# Shaping a minibinder against a TusE/DsrC/DsvC family sulfur relay protein

How can a small helical protein cover a greasy patch while also satisfying the charges around it? That is the problem posed by this TusE/DsrC/DsvC family sulfur relay protein, whose site mixes hydrocarbon side chains, exposed loop backbone, and both acids and bases. The structures and binding effects described here may be plausible, but all are computed and none is measured.

Target sequence: MSDSGDFIEQYDRPAVSDPSDPFAGLDPWDEEKARQLAAEEGIELTDDHWQILRALRAHYAEREGKLQAVETLRFMEEQVRSHQLKDLYKLFPNGPVRQATKIAGIPTPHEAVDPHFGSVM

Starting binder, 79 residues: MSLEEIERRLLRMKARLVREMEEIRREFLEIMDYVQRNGLGITDEEFYKLHIMFDDYRHPYARRKRRLERMIRFVRRKQ

Folding the sequences together gives this model.
């Protein structure tokens, strides 16, 4: 095992200052933390929830920490088995993007600036 | 009035808020189902943006619910 393991974990450094790591500066996250955050939202995590949460964290990394709200909602819709927003609301009843990103321990994306939709800009 | 009764009243306030949140979500999803079936000149991107705007609309309700939960926990600890 060479430096390919990126043994960030092995040097026990207290602060993460790597600007290329989109998780730098975020709180530690694991399944216990996710369950705590879900409980605050009144959600008991099922396999369907976990599929979306893990996909969201991977997506966040792919986007280098730069999520947009509409794009994220489309992505989440693709991750639910039915590929329908209605079923996404069953999993995250009080705000699919807001609840899921909170439980996934990543920043909730701001509403994207979009010249198409009214004066939201 | 006892602390136990105060807690019960706060729980009823929370239950009312939760029912309203559920009713609003149901109504919005019925509206969006109608839009999806009928188009109404709404683009695909605009359709998803309405869902995001609805999340923003509901955010104050989630905050109020959490505030009620904190009040309930406070009263429980006093008992």
């Amino acid at each position: 095992m060479s430096d390919s393991g990126d043994f960030i974990e092995q040097y026990d450094r207290p602060a993460v200052s790597d600007p290329s790591d989109p998780f730098a500066g975020l709180d530690p996250w694991d399944e216990e933390k996710a369950r705590q955050l879900a409980a605050e939202e009144g959600i008991e995590l099922t396999d369907d929830h976990w599929q979306i949460l893990r996909a969201l964290r991977a997506h966040y990394a792919e986007r280098e920490g730069k999520l947009q709200a509409v794009e994220t909602l489309r992505f989440m819709e693709e991750q639910v088995r039915s590929h329908q927003l209605k079923d996404l609301y069953k999993l995250f009843p009080n705000g699919p993007v807001r609840q899921a990103t909170k439980i996934a321990g990543i920043p909730t994306p701001h509403e994207a600036v979009d010249p198409h939709f009214g004066s939201v800009m | 009035m006892s602390l136990e009764e105060i807690e019960r009243r706060l729980l009823r306030m929370k239950a009312r808020l939760v029912r309203e949140m559920e009713e609003i979500r149901r109504e919005f999803l019925e509206i969006m189902d109608y839009v999806q079936r009928n188009g109404l000149g709404i683009t695909d991107e605009e359709f998803y943006k309405l869902h995001i705007m609805f999340d923003d609309y509901r955010h104050p309700y989630a905050r109020r619910k959490r505030r009620l939960e904190r009040m309930i926990r406070f009263v429980r600890r006093k008992q």

The binder's second helix makes most of the contacts. Its Y48, H51 and I52 cover the target's nonpolar patch around V70, L73 and L85, while D55 and R58 meet the target loop from P93 to G95. From the first helix, R25 and L29 lean on target Y89. Each mutant is compared with the parent sequence, meaning the best design so far.

## L29F, Y48W and I52W

Will L29F, Y48W and I52W let the binder engage the target more strongly? No, far less strongly, according to the prediction. In the parent, L29 touches target Y89, Y48 lies across the nonpolar patch, and I52 nestles among target A69, V70, L73 and V97. With all three enlarged, no reliable bound structure emerges. Crowding is plausible, but no single mutation can be blamed.

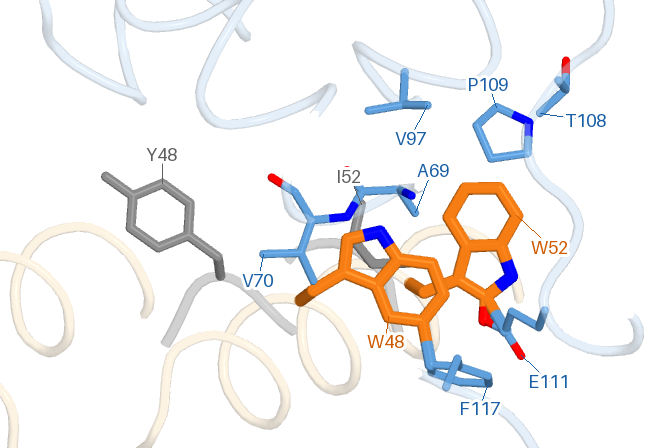
I52W and Y48W near target A69, V70, V97 and E111, with old side chains in gray, new ones in orange and target residues in blue. Dashes in these pictures mark polar contacts in a single prediction; some don't hold up in repeat predictions, and the text doesn't count them.

## M53R

Does M53R weaken or strengthen the association with the target? It is predicted to strengthen it. The methionine rests on target F117, whereas the arginine lies against target E111 and forms a salt bridge. Binder D55 also gains packing and a hydrogen bond with target Y89, while R25 and F54 leave that ring. A positive charge may suit this spot because E111 starts out near the binder's acidic D56. M53R joins the parent sequence.

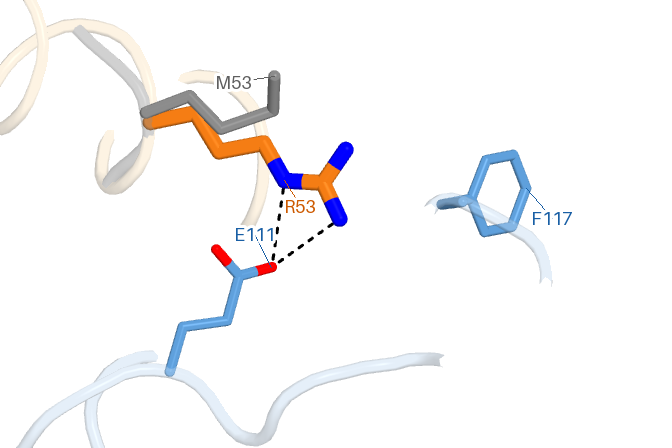
M53R with target E111 and F117.

## L29F, F47M and R53V

What are L29F, F47M and R53V likely to do to binding? Likely next to nothing. F29 touches target Y89 as the leucine does, and M47 gives up a marginal contact with target L85. V53 trades the E111 salt bridge for packing on target F117, and binder D44 loses its bridge to target R74. Neither ion pair seems indispensable, although the mutations could offset one another. The parent stays.

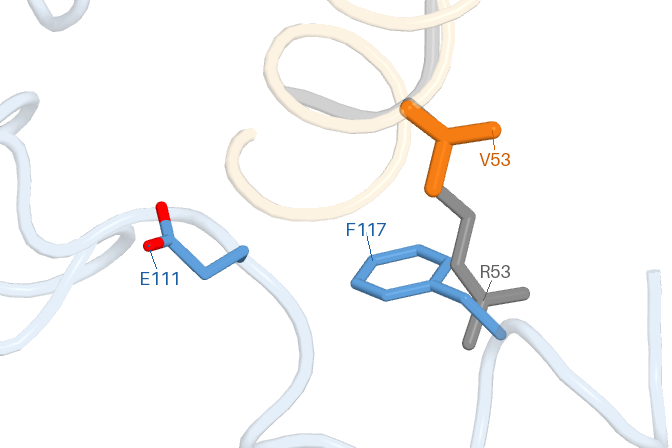
R53V with target E111 and F117.

## R25E, D55N and R66K

Does the mutant with R25E, D55N and R66K outperform the parent sequence at binding? No, it is predicted to underperform badly. In the parent, R25 rests on target P93, D55 hydrogen-bonds to target Y89, and R66 pairs with target E41. The mutant cannot be placed on the target with confidence. Reversing one charge and removing another near the loop could be responsible, but their effects cannot be separated.

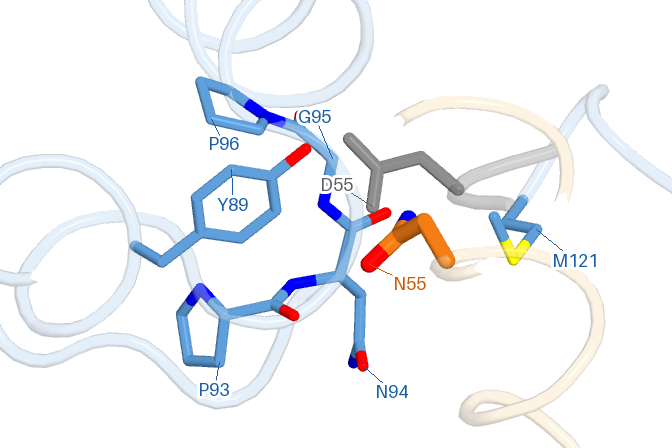
D55N with target Y89 and the stretch from P93 to P96.

## R25F, I52L and R58K

Would swapping the parent for the mutant with R25F, I52L and R58K improve our hit? No, the prediction is a large setback. F25 only grazes target P93, and K58 keeps the hydrogen bond to the P93 backbone but leaves target N94. L52 retains the nonpolar contacts of isoleucine and also reaches target V97. A looser fit along the loop or leucine's different branching may matter, though these modest changes hardly explain so large a drop.

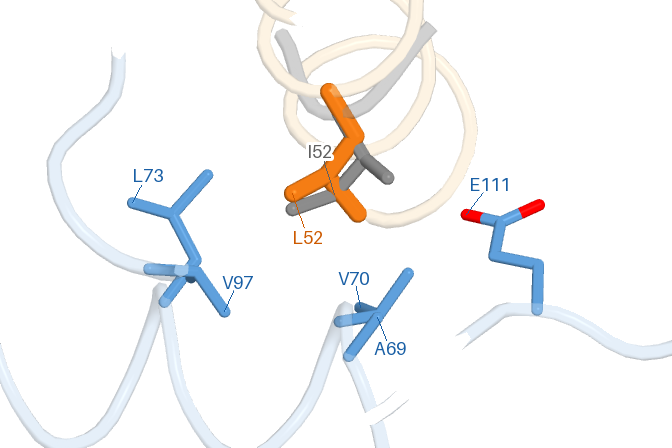
I52L among target A69, V70, L73, V97 and E111.

## Y48W

Does Y48W alone gain or lose affinity for the target? It loses a great deal of predicted affinity. Tryptophan covers the same target residues as tyrosine (V70, L73, R74, E77 and L85) but loses the hydrogen bond to E77. Binder D55 also leaves target Y89 for the backbone of R98, while R25 and F54 return to Y89. The site appears to want tyrosine's particular shape, a flat ring with a hydroxyl that reaches the acid.

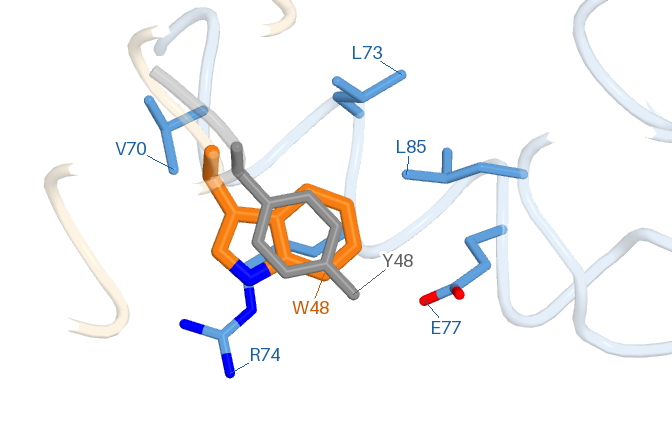
Y48W against target V70, L73, R74, E77 and L85.

## D44E

Will D44E give the binder a firmer hold? No, the modelled hold is about the same. Both acids form a salt bridge with target R74, whose flexible side chain can probably accommodate the extra carbon. The parent keeps D44.

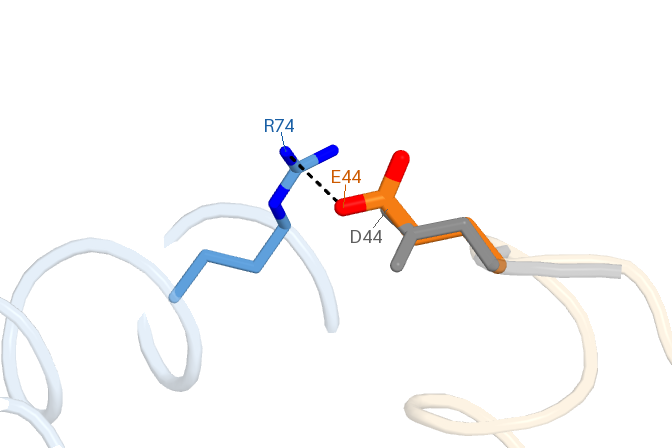
D44E with target R74.

## R25K, L29I and D44M

Do R25K, L29I and D44M weaken or strengthen the association? They are predicted to weaken it greatly. K25 scarcely reaches target P93, I29 still touches target Y89, and M44, with no charge to offer target R74, finds no lasting partner. That salt bridge also disappears in the L29F, F47M and R53V mutant without a predicted cost, so some suspicion falls on the first-helix mutations.

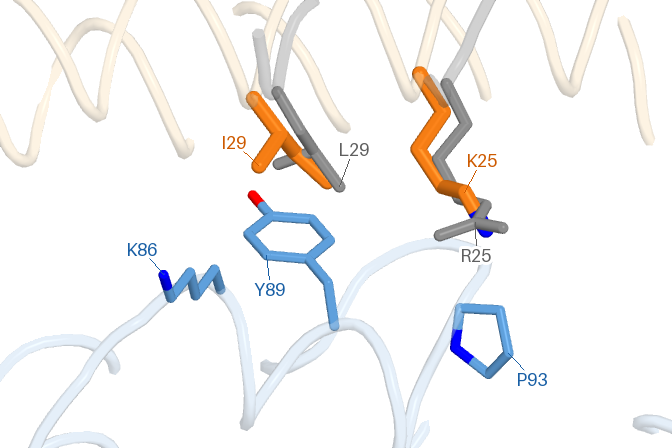
L29I and R25K near target K86, Y89 and P93.

## Y48R, K49E and R53K

What are Y48R, K49E and R53K likely to do to binding? Likely diminish it. R48 forms a salt bridge with target E77, but loses tyrosine's packing on V70 and L85 and brings a positive charge close to target R74. E49 mostly withdraws from V70, K53 lets go of target E111, and the D44 salt bridge breaks. One new ion pair seems poor compensation for these combined losses.

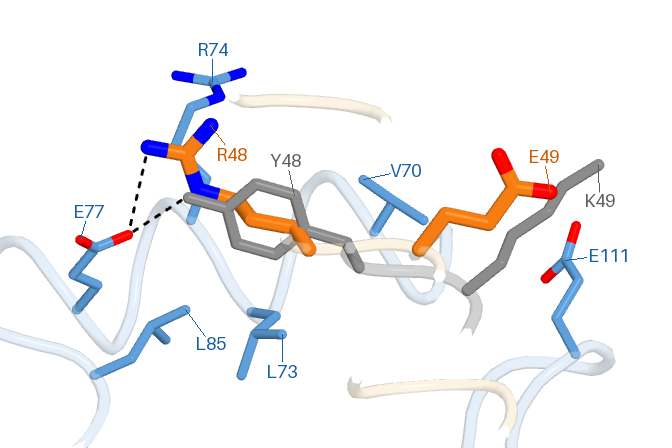
Y48R and K49E near target V70, L73, R74, E77, L85 and E111.

## H59D

Does H59D outperform the parent sequence? No, its computed binding falls far short. Histidine packs against target R98 and hydrogen-bonds to it, while aspartate stays in contact and makes a salt bridge. Elsewhere, binder K49 gains a bridge to target D114, and R25 and F54 replace D55 in packing on target Y89. These contacts do not readily explain the result, but another acid near the binder's own D55 and D56 may be unfavorable.

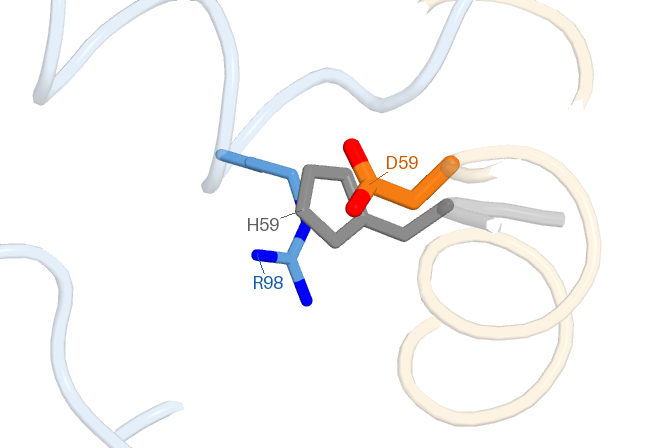
H59D with target R98.

## D33E, R64K and K65L

Would adopting D33E, R64K and K65L improve our hit? Yes, the prediction is an improvement. The longer E33 just brushes target K86, where aspartate has no steady contact, and positions 64 and 65 have no lasting target partner before or after. The interface therefore explains little. Glutamate favors helices more than aspartate does, and leucine thins out a run of positive charges, so the benefit may lie within the binder. All three mutations enter the parent sequence.

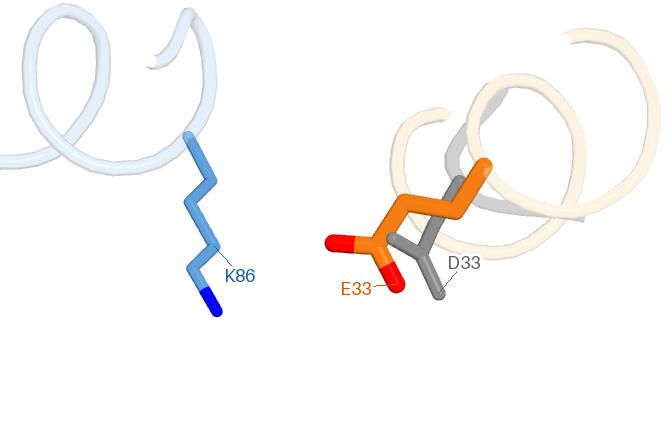
D33E with target K86.

## D44E in the new parent

Does D44E gain or lose affinity in this background? Neither, as predicted affinity is essentially unchanged. The salt bridge to target R74 again forms with either side-chain length, and D44 stays.

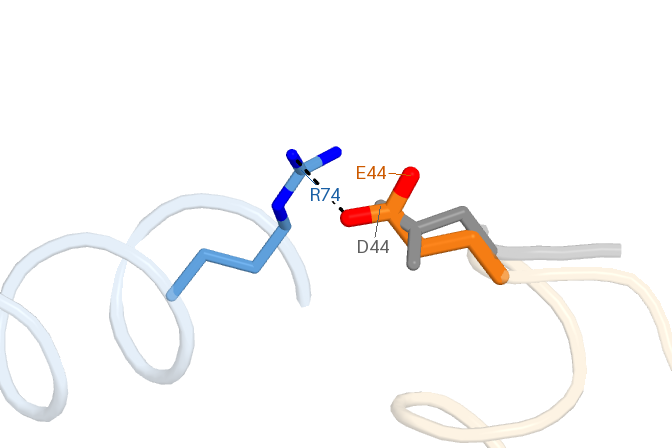
D44E beside target R74.

## R58E

Will R58E let the binder engage the target more strongly? No, the model has it engaging less strongly. Glutamate stays against target N94 but moves its backbone hydrogen bond from P93 to G95, and binder R25 takes over at P93. Binder H51 and R53 gain contacts too, but D55 loses target Y89 and H59 loses its hydrogen bond to target R98. A negative charge so near D55 may unsettle this part of the interface.

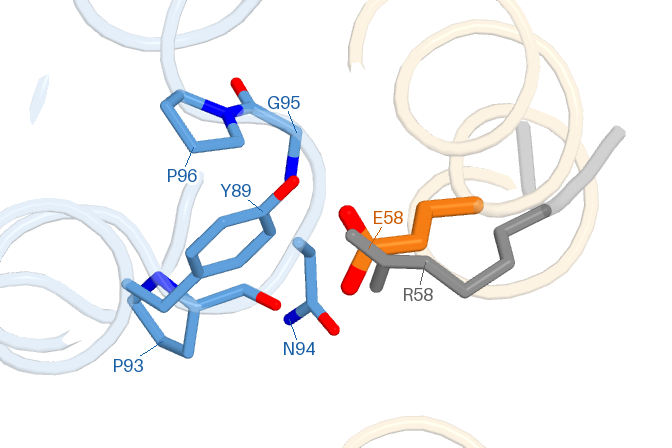
R58E with target Y89 and the stretch from P93 to P96.

## M13I

Does M13I weaken or strengthen the association? It is predicted to do neither. This first-helix position makes no steady target contact with either nonpolar side chain, so the parent keeps M13.

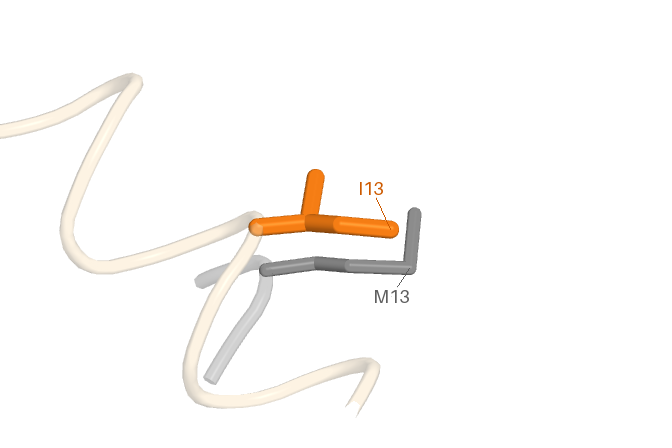
M13I, with no target residue close enough to be drawn.

## D44E, K49M and R58M

What are D44E, K49M and R58M likely to do to binding? Likely very little. E44 keeps the bridge to target R74, and M49 lies on target V70 as lysine does. M58 leaves the loop, but binder R25 picks up the P93 backbone hydrogen bond and L29 reaches target K86. This suggests that the trouble with R58E is more the added acid than the missing arginine. The parent is retained.

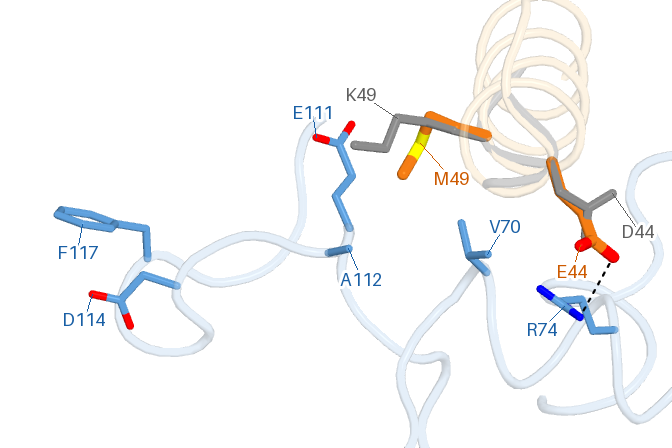
K49M and D44E near target V70, R74, E111 and F117.

## R66T

Does R66T outperform the parent at binding? No, the two are expected to perform alike. The short threonine gives up the salt bridge with target E41 and only skims E40. An ion pair at the rim probably earns little because water competes for both charges. R66 remains.

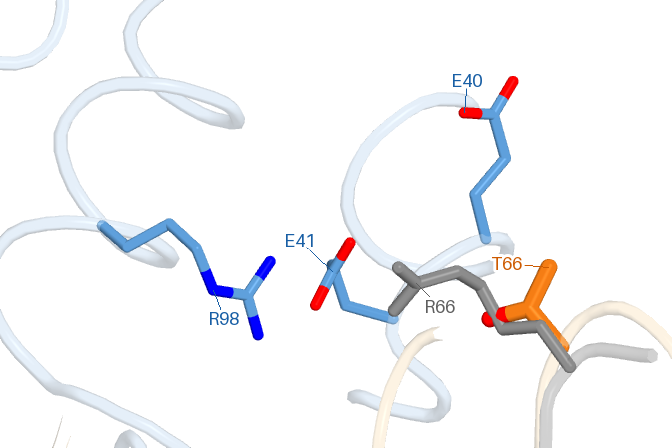
R66T with target E40, E41 and R98.

## R25F, E33D and H59Q

Would switching to R25F, E33D and H59Q improve our hit? No, it is a predicted setback. F25 keeps target Y89 but loses P93, D33 falls short of target K86, and Q59 touches target R98 without histidine's hydrogen bond. Binder L29 also leaves Y89, and R66 parts from target E41. Any of these losses might contribute.

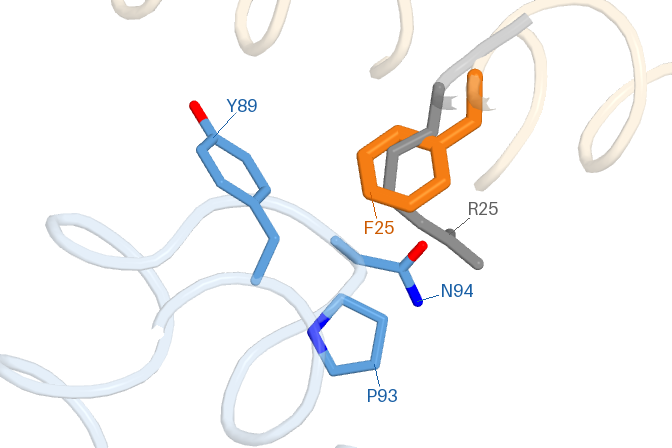
R25F with target Y89, P93 and N94.

## D44E, K49M and R63E

Does the mutant with D44E, K49M and R63E gain or lose affinity? Neither, since computed affinity hardly moves. E44 now makes only faint contact with target R74, M49 touches target E111 as well as V70, and position 63 has no steady partner with either charge. These positions appear permissive, and the parent stands.

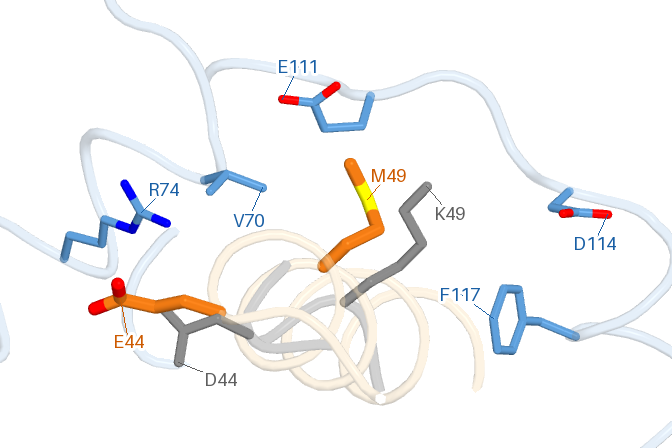
K49M and D44E near target V70, R74, E111 and D114.

## What this target wants from a binder

The best design carries D33E, M53R, R64K and K65L. It is predicted to bind far better than the starting sequence, and its interface is modelled with confidence.

Final binder: MSLEEIERRLLRMKARLVREMEEIRREFLEIMEYVQRNGLGITDEEFYKLHIRFDDYRHPYARKLRRLERMIRFVRRKQ

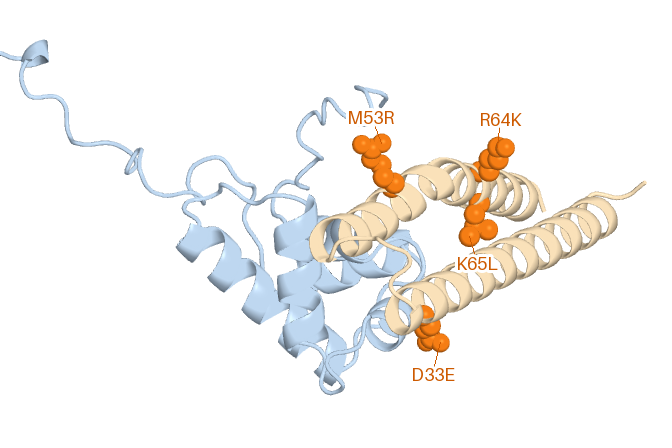
The final complex, with the target in pale blue, the binder in pale orange and side chains that differ from the start as orange spheres.

The predictions favor tyrosine at binder position 48, covering the nonpolar patch and hydrogen-bonding to target E77, and histidine at 59 against target R98. H51 and I52 complete the central packing, D55 hydrogen-bonds to target Y89, and R25 rests on Y89 and P93. Keeping R25, I52 and D55 looks prudent, although their replacements fare poorly only in combinations, and H51 is untested.

Arginine at 53, facing target E111, is favored over methionine, though valine is tolerated alongside other mutations. E33, K64 and L65 are favored as a group. There appears to be latitude for either acid at 44, lysine or methionine at 49, arginine or methionine at 58, and arginine or threonine at 66.

The predictions argue against tryptophan at 48 and acids at 58 or 59, and more tentatively against arginine at 48. On this surface, they favor preserving the fit of the central side chains over adding bulk or another salt bridge.